# Substitutions in a minibinder against the head closure knob

The target was the head closure knob, possibly a single domain of the full protein, and the binder was a helical minibinder of 93 residues.

Target sequence: MRYDKKICFVKKSSDPVYNEETGNYDEAEQHREWRSCLISDMGVEMMNFLFGTVESGAKTIALPGSVHIAYDYLEDEEGRRYKAELRQEARHDTIYQVKRLQ

Starting binder: NPYASGLTEEEFQSLVNLFIDIELVAQEDDDEELAEEVGRLFRRVRRDKRIPREDARTILRMLREIADDDEPHEEAARRYREVERILLRVLRQ

A model of the two together, with the target as the first chain:
Amino acid sequence: MRYDKKICFVKKSSDPVYNEETGNYDEAEQHREWRSCLISDMGVEMMNFLFGTVESGAKTIALPGSVHIAYDYLEDEEGRRYKAELRQEARHDTIYQVKRLQ
Amino acid sequence: NPYASGLTEEEFQSLVNLFIDIELVAQEDDDEELAEEVGRLFRRVRRDKRIPREDARTILRMLREIADDDEPHEEAARRYREVERILLRVLRQ
Repeated sequence: MRYDKKICFVKKSSDPVYNEETGNYDEAEQHREWRSCLISDMGVEMMNFLFGTVESGAKTIALPGSVHIAYDYLEDEEGRRYKAELRQEARHDTIYQVKRLQ
Repeated sequence: NPYASGLTEEEFQSLVNLFIDIELVAQEDDDEELAEEVGRLFRRVRRDKRIPREDARTILRMLREIADDDEPHEEAARRYREVERILLRVLRQ
């Protein structure tokens, strides 16, 4: 089963939105976009290359096609947050190498 | 340059990114043997910081197979050309 997981691209808005009904600015909202993906544990050789050490919870995320979604962080279905350390376009996929936040 | 035959950091990064592409193809094809082979190559290249001539031939064969696909992403196509250039340079030495 190839793309059997989901990942969310989370982008925080930096601009308050004026609410004409209240006459106030509402807090900025998050933009959330879910995509199907393959999530694998990151290999030891890649961890040492990217981080210089083994990193618990590091993942490799593959999405079909060329993905150009703006985001501040990634979030899996269990609510785990990730920072992308490398993005590359492979032959037919977009790859994110990520580590756990916190 | 700490790698044999004059590899820059960018060139080494391109080679590593190629190994990622090949690992993905192996997963897509459910080809465990290819996955193990590319894993061993990655480990040797990272450990030794050199590309022996035999390994360069193996990587070049793998590269040409995945690059023989129609319409890869432009970034990937550029990587294939860059890594092929590197491998051919290694094989000439």

The site spanned a target helix bearing Glu45, Met46 and Phe49, a sheet surface around Gln88 and Ile95, and the loop from Ala90 to His92. Every structure and binding effect described here came from computation, not experiment. Each mutant was made from, and compared with, the best design so far, called the incumbent.

## 1. E28D+R79K

Binder Glu28, in helix 1, formed salt bridges with target Arg2 and Arg91, while binder Arg79, in helix 4, hydrogen-bonded to the backbone of target Glu89. The predicted change in binding was a large decrease, and the starting design stayed. The mutant could not be placed reliably on the target. Both substitutions kept charge but shortened reach, which may have mattered at either position.

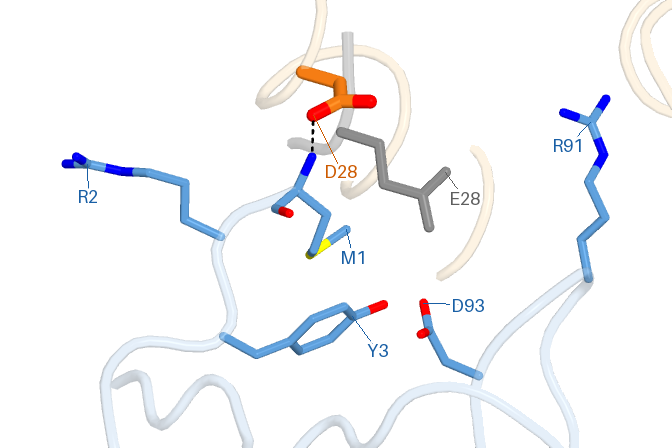
E28D, with the old side chain in gray, the new one in orange, and target residues including Arg2, Arg91 and Asp93 in blue. Throughout, dashed lines are the polar contacts of just the one model drawn; only those that persist from model to model count as bonds in the text.

## 2. F12L+H73P

Binder Phe12, in helix 1, rested on target Phe49. The binder's loop residue His73 lay against target Gly65, Ser66, Glu89, His92 and Asp93, and hydrogen-bonded to the backbone at Ala90 and Arg91. Per the model, the pair probably impaired recognition, and it was dropped. No trustworthy bound arrangement emerged. Proline lacks an amide hydrogen and may have disrupted the backbone pairing, although the smaller leucine could also have contributed.

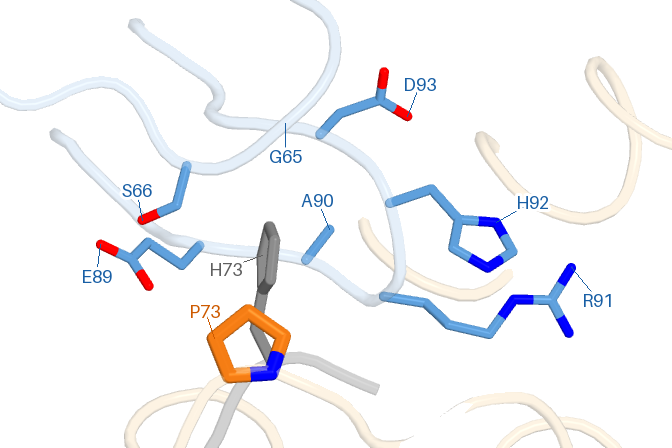
H73P beside target Gly65, Ser66 and Glu89 through Asp93.

## 3. D21E+D29E

In binder helix 1, Asp21 hydrogen-bonded to target Gln88 and touched Ala90, while binder Asp29 had no lasting contact. With both substitutions in place, the modelled binder appeared to outbind the incumbent, and replaced it. Glu21 still touched target Ala90 but now bonded to the Arg91 backbone, and binder Arg46 gained a salt bridge with target Glu45. Since Glu29 remained unengaged, longer reach at position 21 seemed the likelier cause, though it was not tested alone.

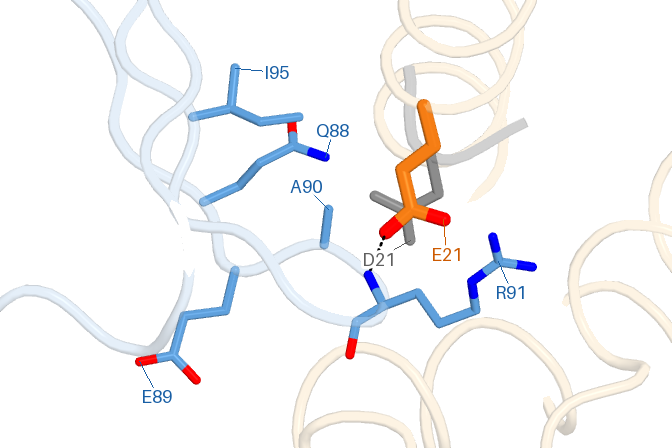
D21E near target Gln88, Ala90 and Arg91.

## 4. R43Y+A76Q

Binder Arg43, in helix 2, leaned on target Glu45, and binder Ala76, in helix 4, sat against target Ala90. The mutant complex was predicted to be much looser than the incumbent's, so neither substitution was kept. Its geometry was too uncertain to read. Glutamine may have crowded a space suited to a methyl group, or removing a positive charge beside target Glu45 may have been costly.

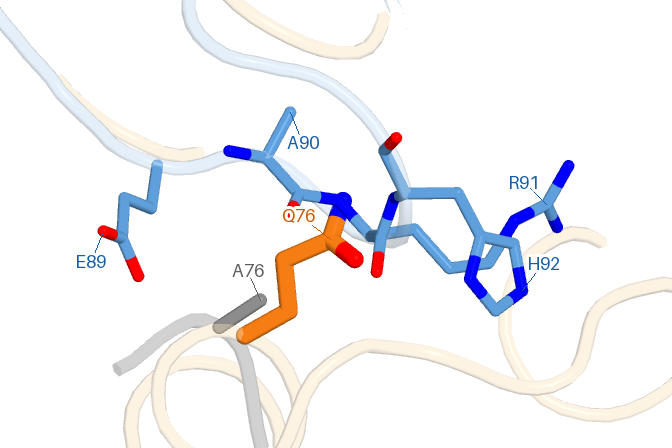
A76Q, laid onto the earlier design's pose, with target Glu89 through His92.

## 5. L24V

Binder Leu24, in helix 1, contacted target Ala62 and Ile95. The computed effect on binding was an increase, making this mutant the incumbent. Val24 retained only the contact with target Ile95. The contacts alone did not explain the gain, but a compact hydrophobic side chain may have let the helix settle more comfortably against the sheet.

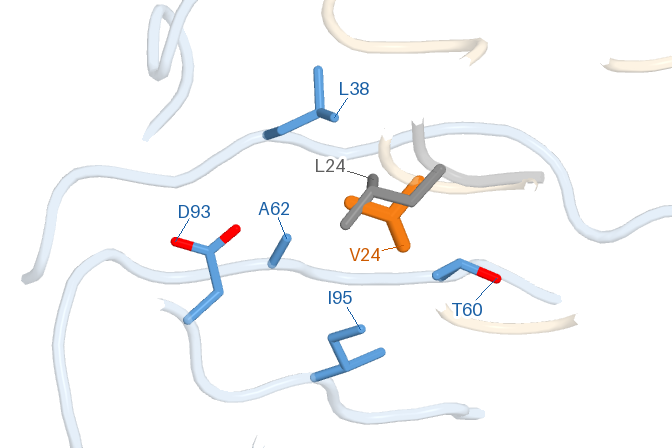
L24V with target residues including Ala62 and Ile95.

## 6. A67R+Y80H

Binder Ala67, in helix 3, made no persistent contact, whereas Tyr80, in helix 4, hydrogen-bonded to the backbone of target Arg91. According to the model, the pair probably impaired recognition severely, and it was discarded. Both new residues only grazed Arg91. Binder Asp69 lost its hold on target Arg91 and His92, although binder Asp68 gained a bond to His92. Histidine may have been too short to replace tyrosine, and the added arginine may have repelled the target's.

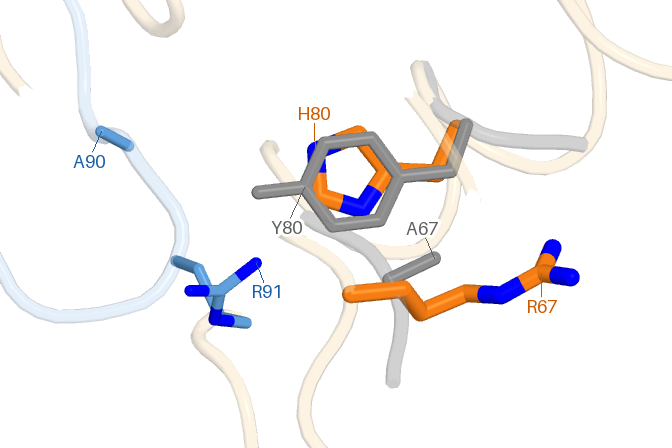
Y80H and A67R near target Ala90 and Arg91.

## 7. E23L+D69E

Binder Glu23, in helix 1, had no regular target partner, while the loop residue Asp69 formed a salt bridge with target Arg91 and a hydrogen bond with His92. With this pair in place, the binder was predicted to fall far short of the incumbent, which stayed. Glu69 kept the salt bridge but lost His92. Binder Arg46 and His73 also lost polar links to target Glu45 and Ala90, respectively, suggesting a wider shift that either substitution could have caused.

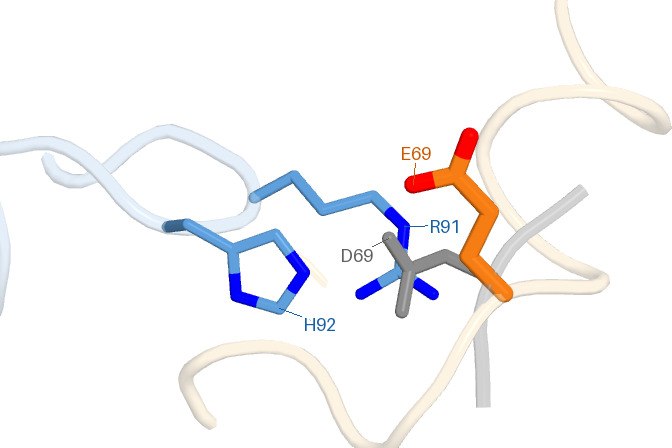
D69E beside target Arg91 and His92.

## 8. P72S

The binder's loop residue Pro72 lay against target Arg91. The modelled complex was likely looser with serine, so proline was retained. Ser72 still touched Arg91, leaving no missing contact to blame. Proline restricts backbone motion, and it may have held the loop in a shape ready for binding.

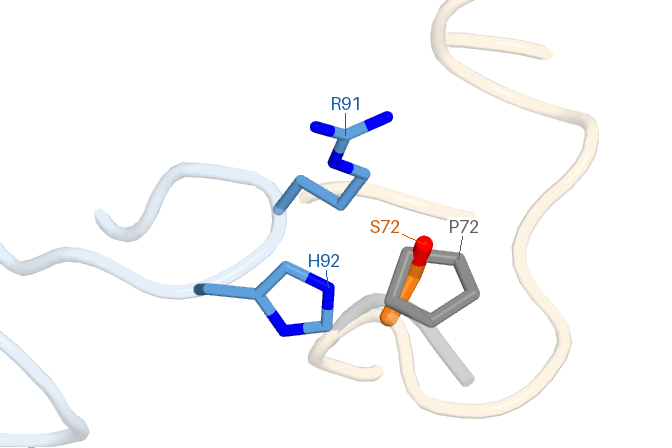
P72S with target Arg91 and His92.

## 9. I20V+E71L

Binder Ile20, in helix 1, nestled among target Met46, Gln88 and Ile95, and the binder's loop residue Glu71 brushed target His92. Predicted binding showed essentially no change, and the incumbent stood. Val20 kept the same partners, and Leu71 remained peripheral. Valine, also hydrophobic and beta-branched, apparently covered the patch adequately.

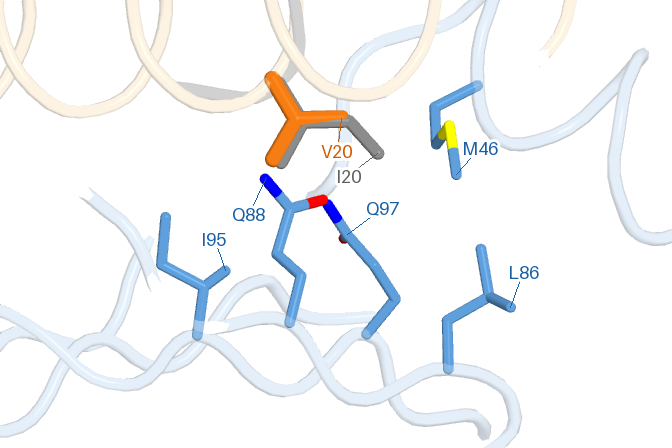
I20V among target Met46, Gln88 and Ile95.

## 10. D68T+H73F

In the binder's loop, Asp68 had no stable contact, while His73 sat between target Gly65 and Ser66 and the stretch from Glu89 to Asp93. Per the model, the pair probably enhanced recognition, and both substitutions were carried forward.

Phe73 gave up the hydrogen bond to target Ala90, but kept the backbone pairing with Arg91 and added packing against it. Thr68 hydrogen-bonded to the same arginine, and binder Asp70 took over from Asp69 in engaging target Arg91 and His92. The larger ring may have filled the space better, but its contribution could not be separated from that of Thr68.

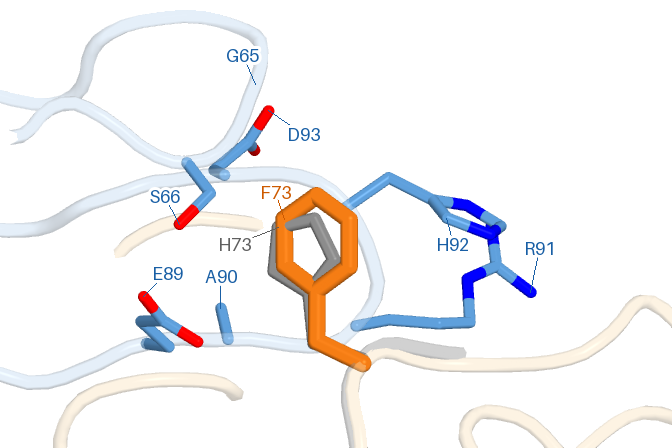
H73F with target Gly65, Ser66 and Glu89 through Asp93.

## 11. N17H

Binder Asn17, in helix 1, touched target Gln88 and shared a backbone hydrogen bond with it. With histidine in place, the binder appeared in the prediction to outbind the incumbent, and succeeded it. His17 preserved those interactions, added a hydrogen bond to Gln88 and reached target Leu86. Imidazole offers both polar nitrogens and a flat packing face, which plausibly suited this mixed surface.

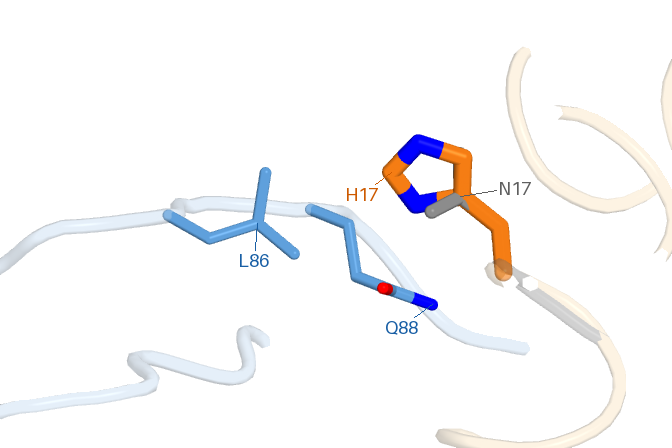
N17H next to target Leu86 and Gln88.

## 12. E23F

Binder Glu23, in helix 1, still made no consistent contact with the target. The complex bearing phenylalanine was computed to be looser, and the incumbent remained. Phe23 merely skimmed target Ser40 and Asp41. The contacts gave no clear cause, though a hydrophobic group may have been poorly suited to this polar edge, a reading also consistent with the earlier leucine.

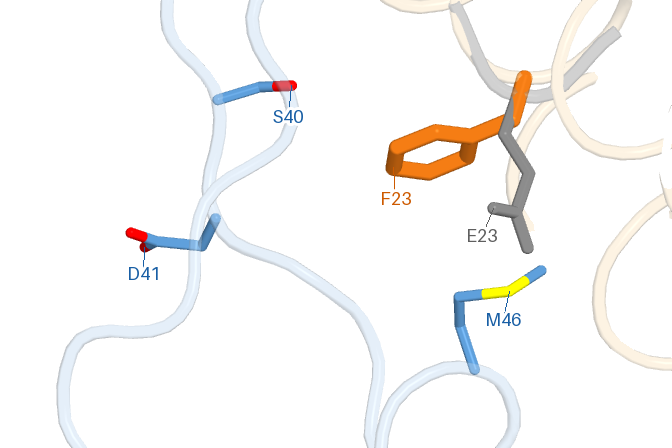
E23F near target Ser40, Asp41 and Met46.

## 13. F73Q+Y80D

Binder Phe73 packed broadly across the target's Gly65 and Arg91 loops, while binder Tyr80 now only brushed target Ala90 and Arg91. The expected change in binding was a decrease, and the pair was rejected. Gln73 hydrogen-bonded to target Ser66, Ala90 and Asp93, and Asp80 formed a salt bridge with target Arg91. However, most of the ring's packing vanished, and binder Glu71 and Glu75 lost hydrogen bonds. New polar interactions must repay the cost of shedding water, and these may not have done so.

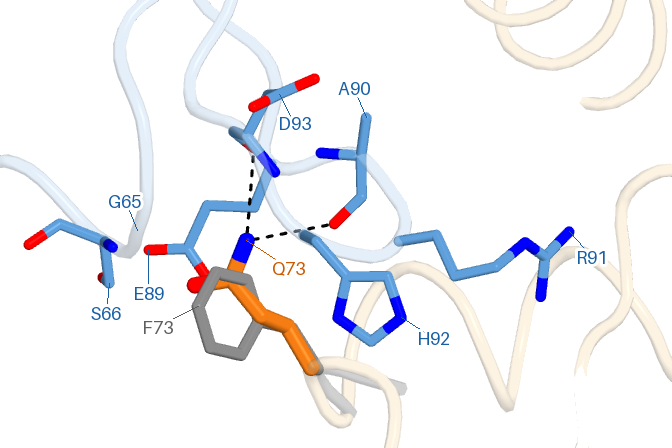
F73Q among target residues including Ser66, Ala90, Arg91 and Asp93.

## 14. Y80P

Here the only residue replaced was binder Tyr80, in helix 4, with its light contact on target Ala90 and Arg91. The model indicated that recognition was probably greatly impaired, so tyrosine stayed. Pro80 scarcely reached Arg91, binder Glu71 lost its bond to target His92, and binder Glu75 lost interactions with target Gln88 and Glu89. Proline likely distorted the helix and displaced these nearby residues.

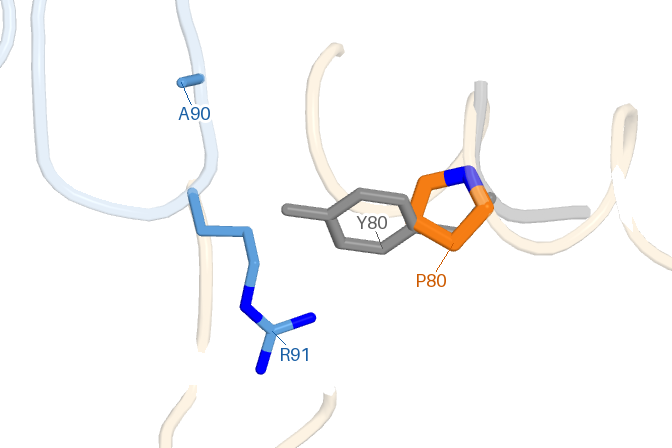
Y80P beside target Ala90 and Arg91.

## 15. A76S

Binder Ala76 presented its methyl group from helix 4 to target Ala90. With serine in place, the modelled binder appeared to underperform the incumbent and was set aside. Ser76 kept the contact and even added a hydrogen bond to the backbone of target Arg91. Burying a hydroxyl may have cost more than the bond returned. A preference for a small nonpolar residue would also fit the earlier glutamine mutant.

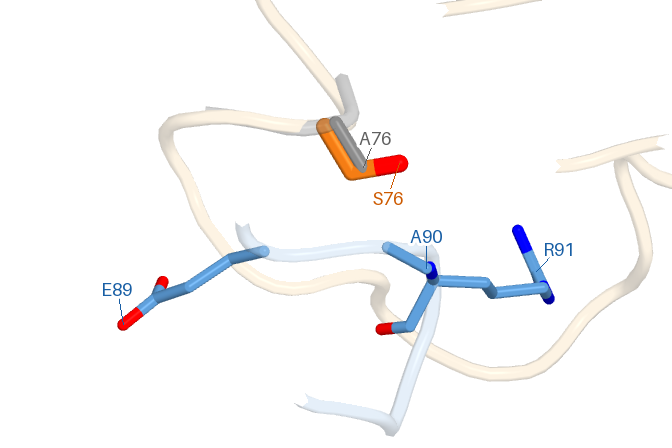
A76S with target Glu89, Ala90 and Arg91.

## 16. I20Y+R46D

Binder Ile20 contacted target Met46, Gln88 and Ile95. Binder Arg46, in helix 2, formed a salt bridge with target Glu45, bonded to the Asn48 backbone and touched Phe49. The predicted complex was likely looser than the incumbent's, and the pair was dropped. Tyr20 exchanged target Ile95 for Leu86, while Asp46 kept only a glancing contact with target Phe49. Either tyrosine's bulk or a negative charge near target Glu45 could have been responsible.

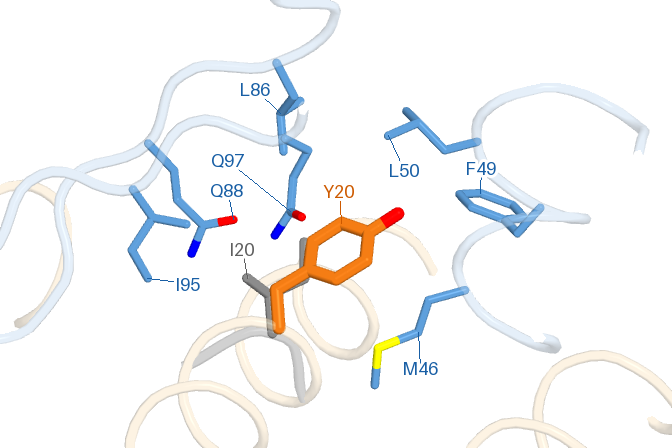
I20Y with target residues including Met46, Leu86, Gln88 and Ile95.

## 17. I20V

Binder Ile20, seated on target Met46, Gln88 and Ile95, was now changed to valine by itself. The computed change in binding was negligible, and isoleucine remained. Val20 held the same partners, although binder Glu75 slipped away from target Gln88. As in mutant 9, isoleucine's extra carbon seemed dispensable.

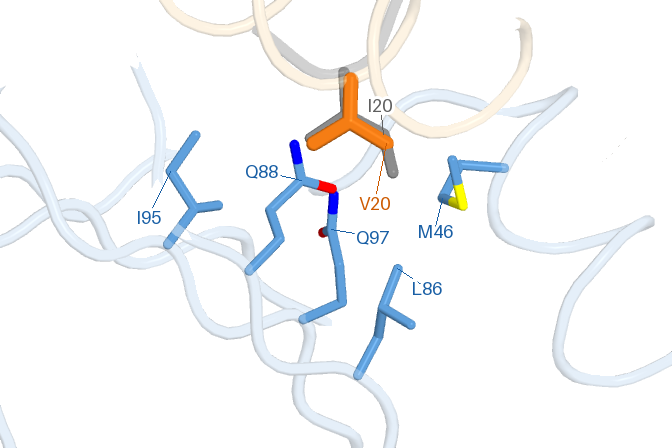
I20V facing target Met46, Gln88 and Ile95.

## 18. E28Q+R46A

Binder Glu28 rested on target Arg2, close to the like-charged Asp93, while binder Arg46 engaged target Glu45, Asn48 and Phe49. Per the model, the pair probably left recognition intact, and the incumbent was kept. Gln28 still touched target Arg2 and now hydrogen-bonded to Asp93, whereas Ala46 had no lasting contact. Relief of repulsion may have offset the loss of arginine, or neither substitution may have mattered much.

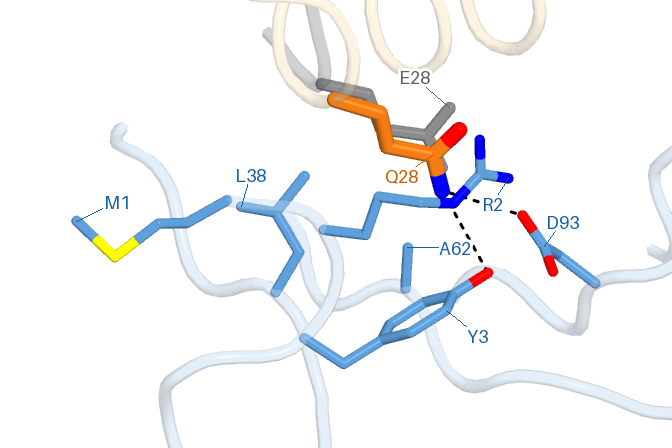
E28Q near target Arg2, Leu38 and Asp93.

## The final design

The best design overall was mutant 11, which carried N17H+D21E+L24V+D29E+D68T+H73F and was predicted to bind far better than the start, with a confidently modelled interface.

Final binder: NPYASGLTEEEFQSLVHLFIEIEVVAQEEDDEELAEEVGRLFRRVRRDKRIPREDARTILRMLREIATDDEPFEEAARRYREVERILLRVLRQ

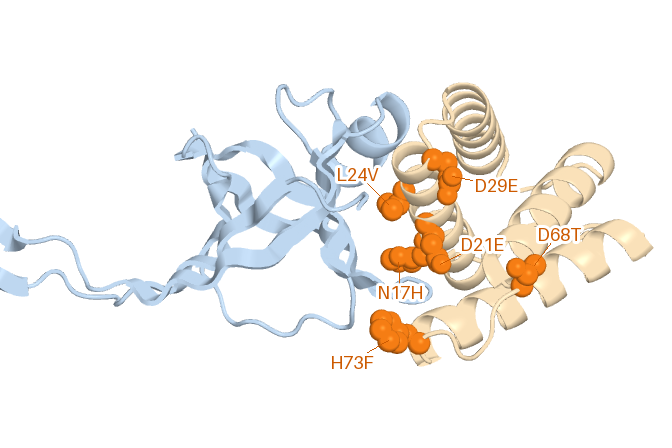
The whole final complex, with the target in pale blue, the binder in pale orange and side chains that differ from the start as orange spheres.

## What this target wanted from a binder

Along binder helix 1, the predictions favored compact hydrophobic residues facing target Ile95: isoleucine or valine at 20 and valine at 24. Beside them, they favored histidine at 17 for target Leu86 and Gln88, and probably glutamate at 21 to reach the target's Arg91 backbone. Binder Phe12, Val16 and Phe42 covered target Phe49, while binder Arg43 and Arg46 paired with target Glu45, although Arg46 was dispensable alongside E28Q.

Around the target's Arg91 loop, the favored binder had a rigid proline at 72, a small nonpolar alanine at 76, and phenylalanine at 73 together with threonine at 68. Hydrogen bonds involving the backbone ran throughout this region, including those from binder Glu75 and Arg79 to target Glu89.

The predictions disfavored serine at binder positions 72 or 76, phenylalanine at 23 and especially proline at 80, where every mutant that removed tyrosine lost ground. Paired substitutions cast less certain doubt on proline or glutamine at 73, bulk at 20, an acid at 46 and shorter side chains at 28 or 79. Overall, the predictions favored close fit and a preserved backbone shape, and an added hydrogen bond or salt bridge did not guarantee a gain.